# Redesigning a three-helix contact surface, one variant at a time

The target is a polymerase nucleotidyl transferase domain-containing protein from Bacteria, shown here perhaps as a single domain: MSVSQIKTKIKKQELFLKSEFRVKKIGVFGSYSRNEQKKRSDIDILVEFSEEPGLFKFLALEEFLSQILNAKVDLVMKSALKPHIGKMILKEVNYI

The binder is a 90-residue minibinder, and its starting sequence is: MSEEEFERLLEEFASLIFSGNYSEAKEVLEEIIERLAERFDFSEEKFELFRKLFRRARRFLEEAEEGVNEREKEEFVREIRELIEEILRQ

This is the structural model for those sequences.
């Protein structure tokens, strides 16, 4: 699955993500954004919320994304990024 | 949350599962998860345990739509307790 296909699938869910999960911005980073993914690579997703969820809702979003992408999703909140690692992620993230 | 309050929530969860009150059981499990999250530094290992817990609960609720027997309820409650206890040991 390409990054373009990932973006298309997530974009189709834009209204649902905003209304159900309060997603403000969402993007792909990691191996998929660098075109270095392998067949079993996890999909790294960066998310920013308009209203931050509790753990249950966060896990529900991660699982929802895993299901629509038919792949393991590693969901990361922008607000939880460490400065030095976060700087690298923000340089490569491909926002949808 | 004290260990005693935690055990009471687990007992309530189990009671709701056995009585078929799955919507209320889900709400109690959500409370347990949020309270556990307040107590931990999130390691990747602990976060994976929370993922397992969430996925197990979701699988059971999907199966329950078609009907589950007493043995299936007992197994589910036991598995949820074991995962929660493992999270607490981390």
């Amino acid at each position: 699955m390409s990054v373009s296909q990932i973006k298309t699938k997530i974009k189709k869910q834009e209204l649902f993500l905003k209304s159900e999960f309060r997603v403000k911005k969402i993007g792909v980073f990691g191996s998929y954004s660098r075109n270095e993914q392998k067949k079993r690579s996890d999909i790294d997703i960066l998310v920013e919320f308009s209203e931050e969820p509790g753990l249950f809702k966060f896990l529900a979003l991660e699982e929802f994304l895993s299901q629509i992408l038919n792949a393991k999703v590693d969901l990361v909140m922008k607000s939880a990024l460490k400065p030095h690692i976060g700087k690298m992620i923000l340089k490569e993230v491909n926002y949808i | 949350m004290s260990e005693e309050e935690f055990e009471r929530l687990l007992e309530e969860f189990a009671s709701l599962i056995f009585s078929g009150n799955y919507s209320e059981a889900k709400e109690v499990l959500e409370e347990i998860i949020e309270r556990l999250a307040e107590r931990f530094d999130f390691s990747e290992e602990k976060f994976e345990l929370f993922r397992k817990l969430f996925r197990r609960a979701r699988r059971f609720l999907e199966e329950a739509e078609e009907g589950v027997n007493e043995r299936e309820k007992e197994e589910f409650v036991r598995e949820i307790r074991e995962l929660i206890e493992e999270i607490l040991r981390q």

Every structure and every change in binding described here is computed by a structure prediction model, not measured at the bench.

The site on the target has a greasy center and charged edges. L55, F56, F58, L59 and A60 lie on helices, with M77 on a strand nearby. Around them sit the acidic residues E62, E63 and D74 and the basic residues K72 and K82. The starting binder covers this surface with helix 2 (K26, E30, I33, E34, A37), a loop (F42) and helix 3 (F47, F50, R51, F54, R55, R58). Each variant below is compared with the parent sequence, meaning the best design so far.

1. The first variant carries E30K and R55Q. The binder is predicted to be far looser than the parent sequence, which stays unchanged. In the parent, E30 on helix 2 lies against the target's F56, and R55 on helix 3 forms a salt bridge with the target's E63. The model no longer places the variant reliably, so its new contacts cannot be read. Q55 is neutral and cannot pair with E63, which may contribute, but the two mutations are not separated.

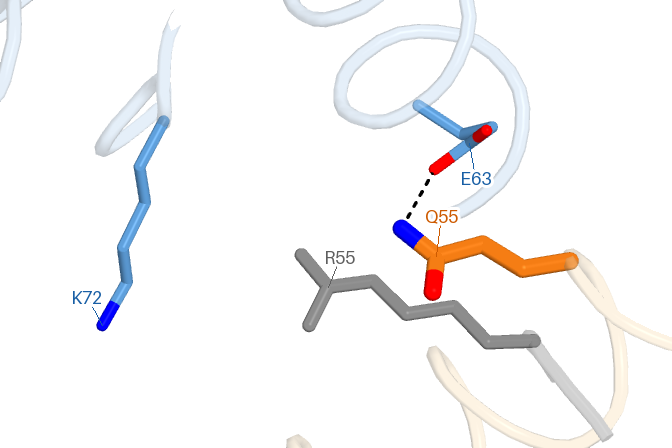
R55Q, with the old side chain in gray, the new one in orange and the target's E63 and K72 in blue. Each close-up shows one of several predicted models, with close polar atoms joined by dashes; a bond that most other predictions lack is treated as absent in the text.

2. Next come E30G, S43T and R58K together. Predicted binding worsens, and the parent sequence is kept. G30 has no side chain and only grazes F56, where E30 had lain against it. S43, in the loop, has no steady contact before or after. On helix 3, R58 had a salt bridge with E63 and a hydrogen bond to the target's Q67; K58 keeps only contact with E63. Lost contact at either 30 or 58 could explain the drop.

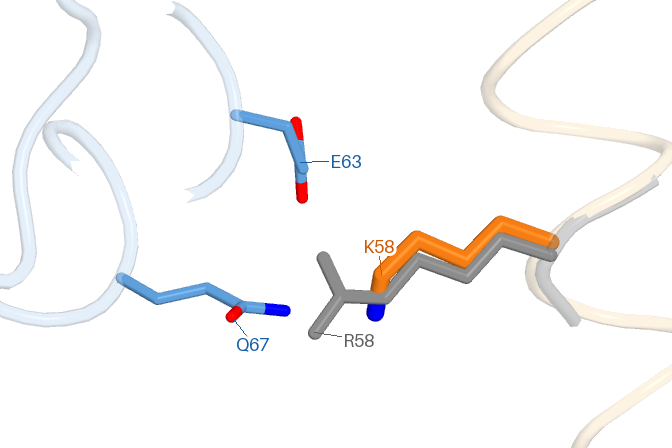
R58K, drawn with the target's E63 and Q67.

3. This variant combines E34D, E44P and F47K. Under these mutations the interface is predicted to become stronger, and all three are carried into a new parent sequence. On helix 2, D34 keeps E34's contact with G54 and its side-chain hydrogen bonds to the backbone of L55 and F56. Position 44 touches nothing steadily in either form. The visible change is on helix 3: F47 had rested on L55, F58 and L59, while K47 forms salt bridges with E62 and D74 and a hydrogen bond to the backbone of L75. A positive charge plausibly suits this acidic patch, although R51 now also sits close to the like-charged K72.

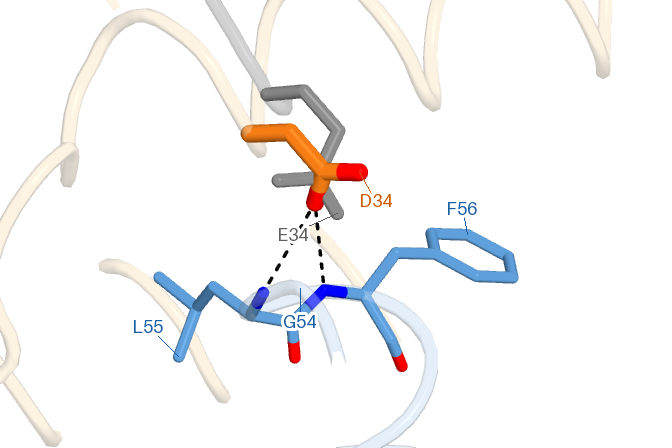
E34D, drawn with the target's G54, L55 and F56.

4. D41N and E48D are tried together. The binder is predicted to be looser than the parent sequence, so neither mutation is kept. D41 in the loop had lightly touched the target's K82, and E48 on helix 3 had lightly touched K72; N41 and D48 make no steady contact. D34 also loses its hydrogen bond to the backbone of F56. N41 is neutral, so it offers K82 no opposite charge, a likely but unproven part of the loss.

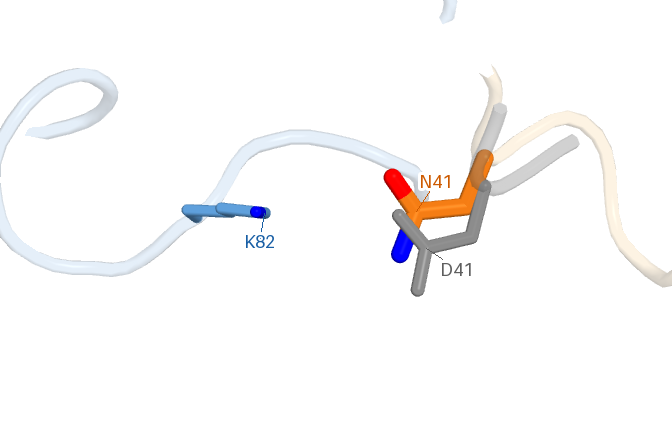
D41N, drawn with the target's K82.

5. Here D34N is paired with F54A. Predicted binding worsens sharply, and the parent sequence stands. D34 touches G54 and hydrogen-bonds to the backbone of L55 and F56; F54, on helix 3, lies over F56, L59, A60 and E63. No trustworthy pose remains from which to read the replacements. Alanine is much smaller than phenylalanine, so a poorly filled greasy surface is a reasonable suspicion, but D34N changed at the same time.

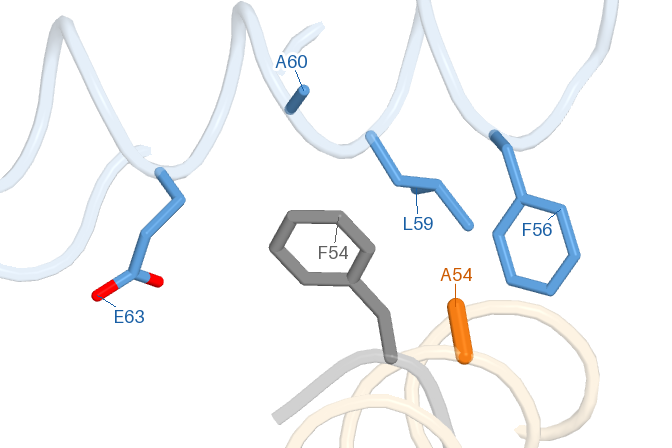
F54A, drawn with the target's F56, L59, A60 and E63.

6. The mutations are L53I and E72M. Under them, the interface is predicted to become stronger, and both join the parent sequence. L53 on helix 3 had no steady contact with the target, whereas I53 rests on F56. Position 72, on helix 4, makes no steady contact either way. The gain comes even though D34 loses its hydrogen bond to the backbone of F56. Added nonpolar contact with F56 is the likeliest reason the contacts offer.

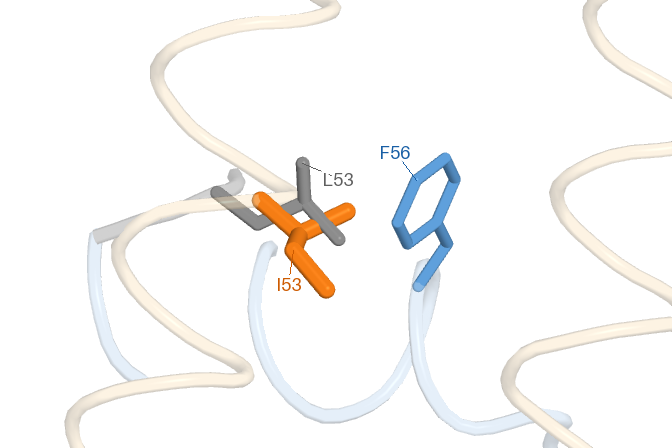
L53I, drawn with the target's F56.

7. A57T and L61E, both on helix 3, make up this variant. The binder is predicted to be tighter than the parent sequence, and both mutations are carried forward. A57 had only brushed F56; the larger T57 makes fuller contact with it, which may help. Position 61 has no steady contact before or after. R55 loses its salt bridge with E63, so that bridge does not appear indispensable in this sequence.

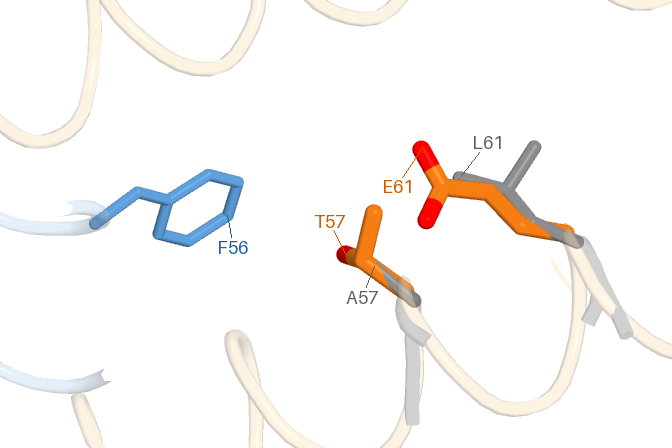
A57T and L61E, drawn with the target's F56.

8. I33L and F40N come next. Predicted binding worsens sharply, and the parent sequence is unchanged. On helix 2, L33 still rests on L55 and F56, just as I33 did. In the loop, F40 had covered L55, F58 and M77, while N40 has no steady contact. Polar asparagine is a poor match for that greasy patch, which makes F40N the more suspect change, though not the proven one.

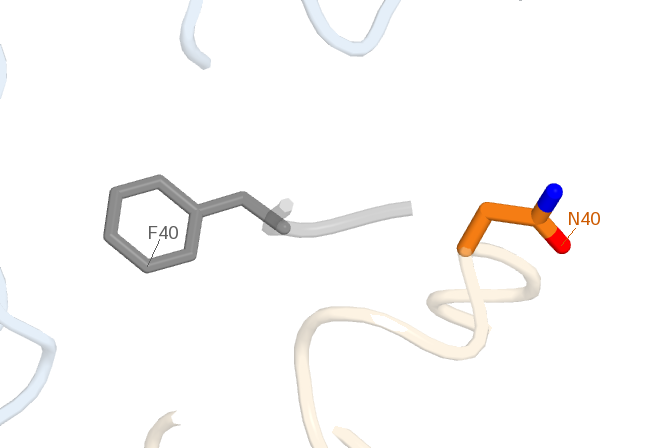
F40N, with the old binder laid onto the new pose; no target residue is close enough to be drawn.

9. This variant joins F40R to F54L. The interface is predicted to become much weaker, and neither mutation is retained. The parent's F40 lies on L55, F58 and M77, and its F54 on F56, L59 and A60. The variant has no dependable pose, so nothing can be said about where R40 and L54 go. A charged side chain is an unlikely substitute for phenylalanine on a nonpolar surface, but F54L may also contribute.

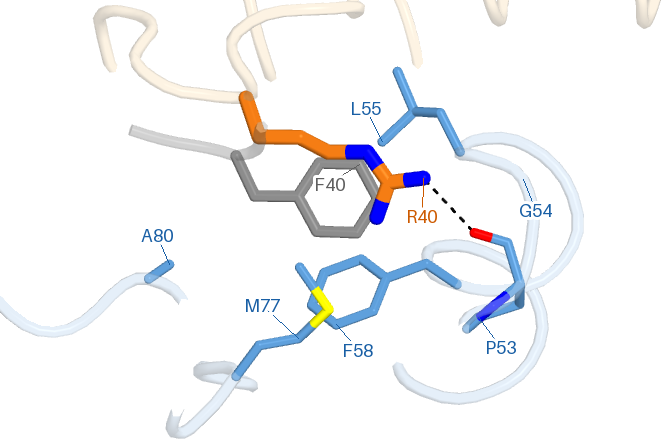
F40R, drawn with the target's P53, G54, L55, F58, M77 and A80.

10. L29W, I33W and F40K are made together. The binder is predicted to be far looser than the parent sequence, which remains in place. L29 and I33 on helix 2 both contact F56, I33 also reaches L55, and F40 covers L55, F58 and M77. The model cannot settle the variant on the target. Two bulky tryptophans may not fit where smaller side chains sat, and K40 puts a charge over greasy residues; the share of each is unknown.

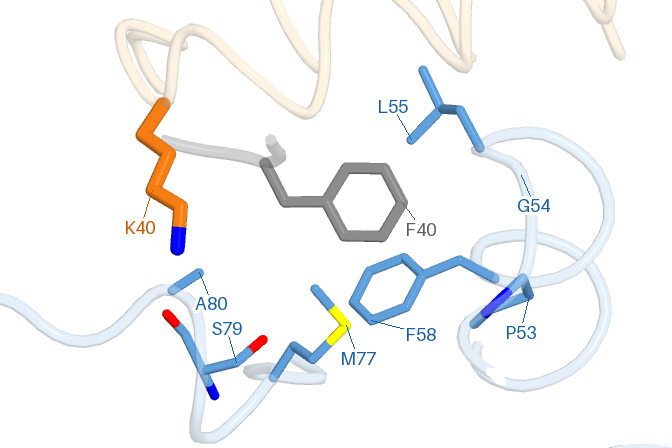
F40K, with the variant laid onto the earlier design's pose, drawn with the target's P53, G54, L55, F58, M77, S79 and A80.

11. The mutations are D34V, F54W and T57I. Predicted binding worsens sharply, and none is kept. V34 cannot make D34's hydrogen bond to the backbone of L55. W54 keeps F54's contacts with F56, L59 and A60 and adds E63, and I57 still rests on F56. Elsewhere, K26 and L29 lose F56, and D41 loses its salt bridge with K82. The directly mutated aromatic contact looks intact, so the damage may lie in the lost polar contacts or a shifted fit.

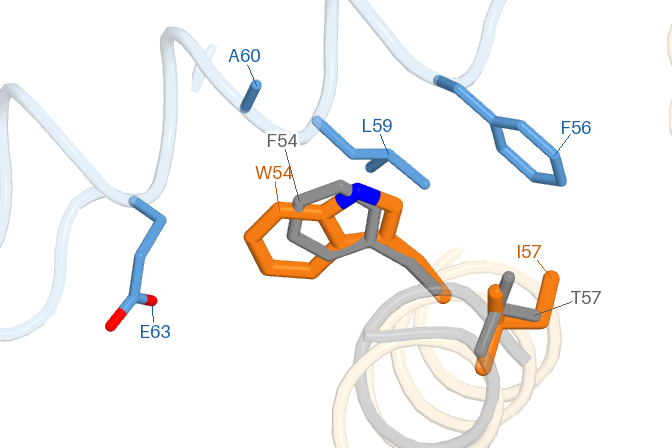
F54W and T57I, drawn with the target's F56, L59, A60 and E63.

12. D34N is tried again, now with R58K. Under this pair, the interface is predicted to become neither stronger nor weaker, and the parent sequence is retained. N34 keeps the hydrogen bond to the backbone of L55, and K58 keeps the salt bridge with E63. Asparagine can still hydrogen-bond and lysine is still positive, which fits the even result.

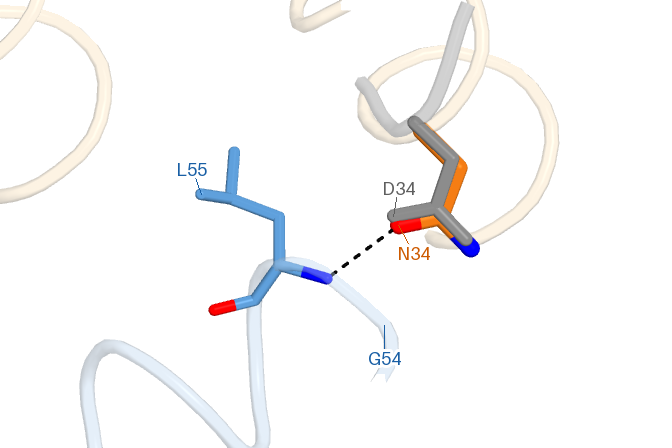
D34N, drawn with the target's G54 and L55.

13. This variant has I33W, R39G and F42Y. The binder is predicted to be far looser than the parent sequence, which stays. I33 contacts L55 and F56, the loop residue R39 skims M77 and A80, and F42, also in the loop, rests on L55. The variant's placement is too uncertain to show what replaces these contacts. Tryptophan's bulk at 33 is one possible cause among three changes.

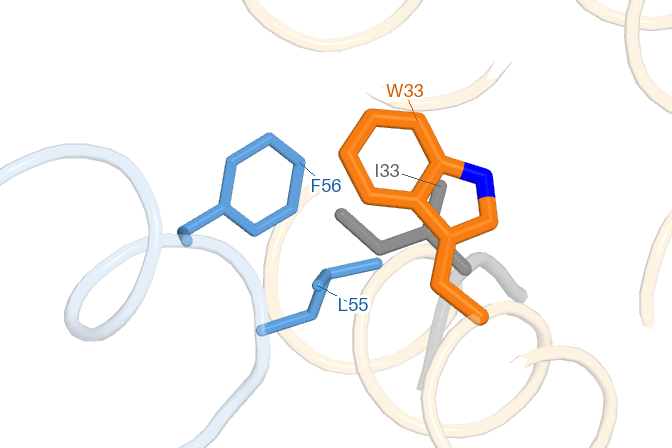
I33W, drawn with the target's L55 and F56.

14. E30D and R51W are combined. Predicted binding worsens sharply, and the parent sequence holds its place. E30 rests on F56, while R51 on helix 3 forms salt bridges with E62 and D74, despite lying near K72. No reliable pose emerges. W51 has no positive charge to offer the two acids, a plausible cost, though E30D's shorter side chain may matter too.

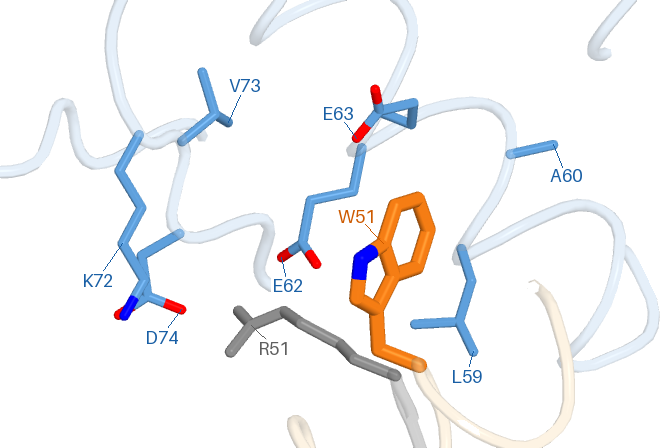
R51W, drawn with the target's L59, A60, E62, E63, K72, V73 and D74.

15. Next are I33Y, D41F and R51Q. The interface is predicted to become much weaker, and no mutation is carried forward. The parent's I33 contacts L55 and F56, its D41 pairs with K82, and its R51 pairs with E62 and D74. The new contacts are unreadable for want of a confident placement. Two of the mutations remove charges that had opposite partners on the target, which probably hurts.

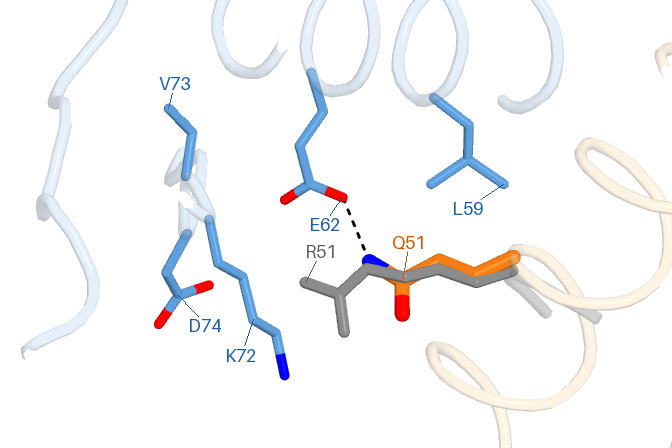
R51Q, drawn with the target's L59, E62, K72, V73 and D74.

16. R51Q returns, this time with F42V. The binder is predicted to be far looser than the parent sequence, which is kept. F42 had rested on L55, and R51 had bridged E62 and D74. Again the model offers no firm pose. Neutral Q51 cannot replace the salt bridges, but valine is also smaller than phenylalanine, so the cause stays shared.

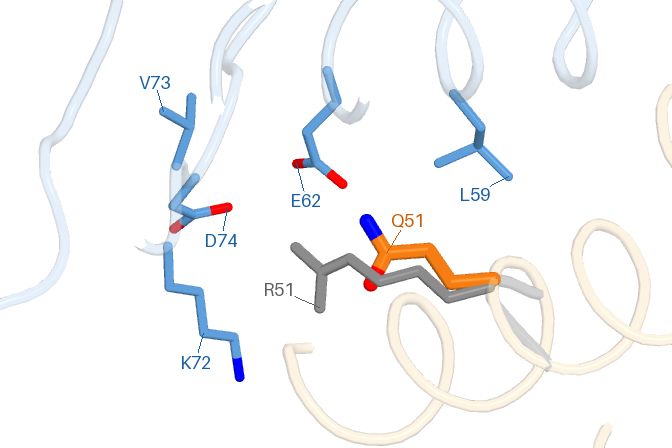
R51Q, with the variant laid onto the earlier design's pose, drawn with the target's L59, E62, K72, V73 and D74.

17. The loop mutations R39Q and D41R are tested together. Predicted binding worsens, and the parent sequence is unchanged. Q39 still grazes A80 but loses M77. D41 had a salt bridge with K82; R41 rests on A80 instead. Reversing the charge opposite a lysine is the likelier problem.

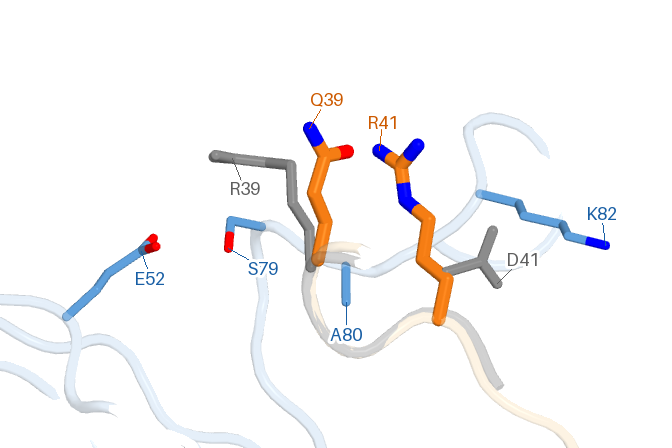
D41R and R39Q, drawn with the target's E52, S79, A80 and K82.

18. I33V and F50K form this variant. Under them, the interface is predicted to become much weaker, and neither is adopted. V33 keeps L55 but loses F56. On helix 3, K50 still contacts L55, as F50 did, and D41 loses its salt bridge with K82. Valine's smaller size may explain the lost F56 contact, but the effect of F50K cannot be separated.

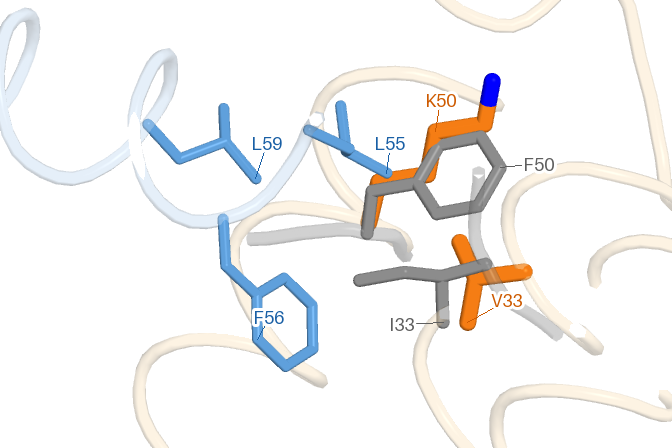
I33V and F50K, drawn with the target's L55, F56 and L59.

The best design overall is the variant with A57T and L61E, built on the two earlier sets of accepted mutations. It is predicted to bind far better than the starting sequence, with a confident interface: MSEEEFERLLEEFASLIFSGNYSEAKEVLEEIIDRLAERFDFSPEKKELFRKIFRRTRRFEEEAEEGVNERMKEEFVREIRELIEEILRQ

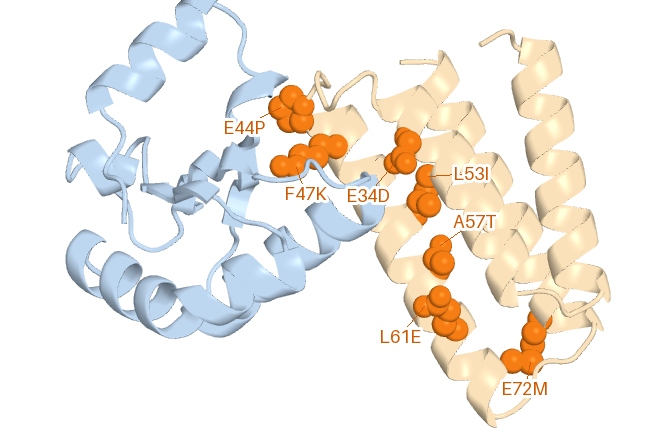
The whole final complex, with the target in pale blue, the binder in pale orange and the side chains that differ from the start as orange spheres.

## What this target wants from a binder

The predictions favor a greasy core bordered by well-placed charges. F56 is the central contact, met by L29, I33, I53, F54 and T57, while L55 is covered by I33, F40, F42 and F50. Isoleucine at 33 is the safest choice: leucine, valine, tyrosine and tryptophan all appear in much weaker variants, though always beside other mutations. With the same caution, the predictions favor phenylalanine at 40, 42, 50 and 54. Asparagine, arginine and lysine at 40 all coincide with large losses.

Around that core, charge should be complementary. Lysine at 47 and arginine at 51 face E62 and D74, and every replacement of R51 accompanies a large loss. A positive residue at 58 suits E63, and lysine appears able to stand in for arginine there. An acid at 41 suits K82; neutral or positive replacements all occur in weaker variants. Position 34 needs a side chain that can hydrogen-bond to the backbone of L55, so aspartate or asparagine is preferable to valine. Glutamate at 30 is best left alone, since lysine, glycine and aspartate all come with losses, none of them isolated.

What to avoid, then, is polar or charged side chains over L55, F58 and M77, bulky aromatics at 33, and the loss of charges that already have opposite partners.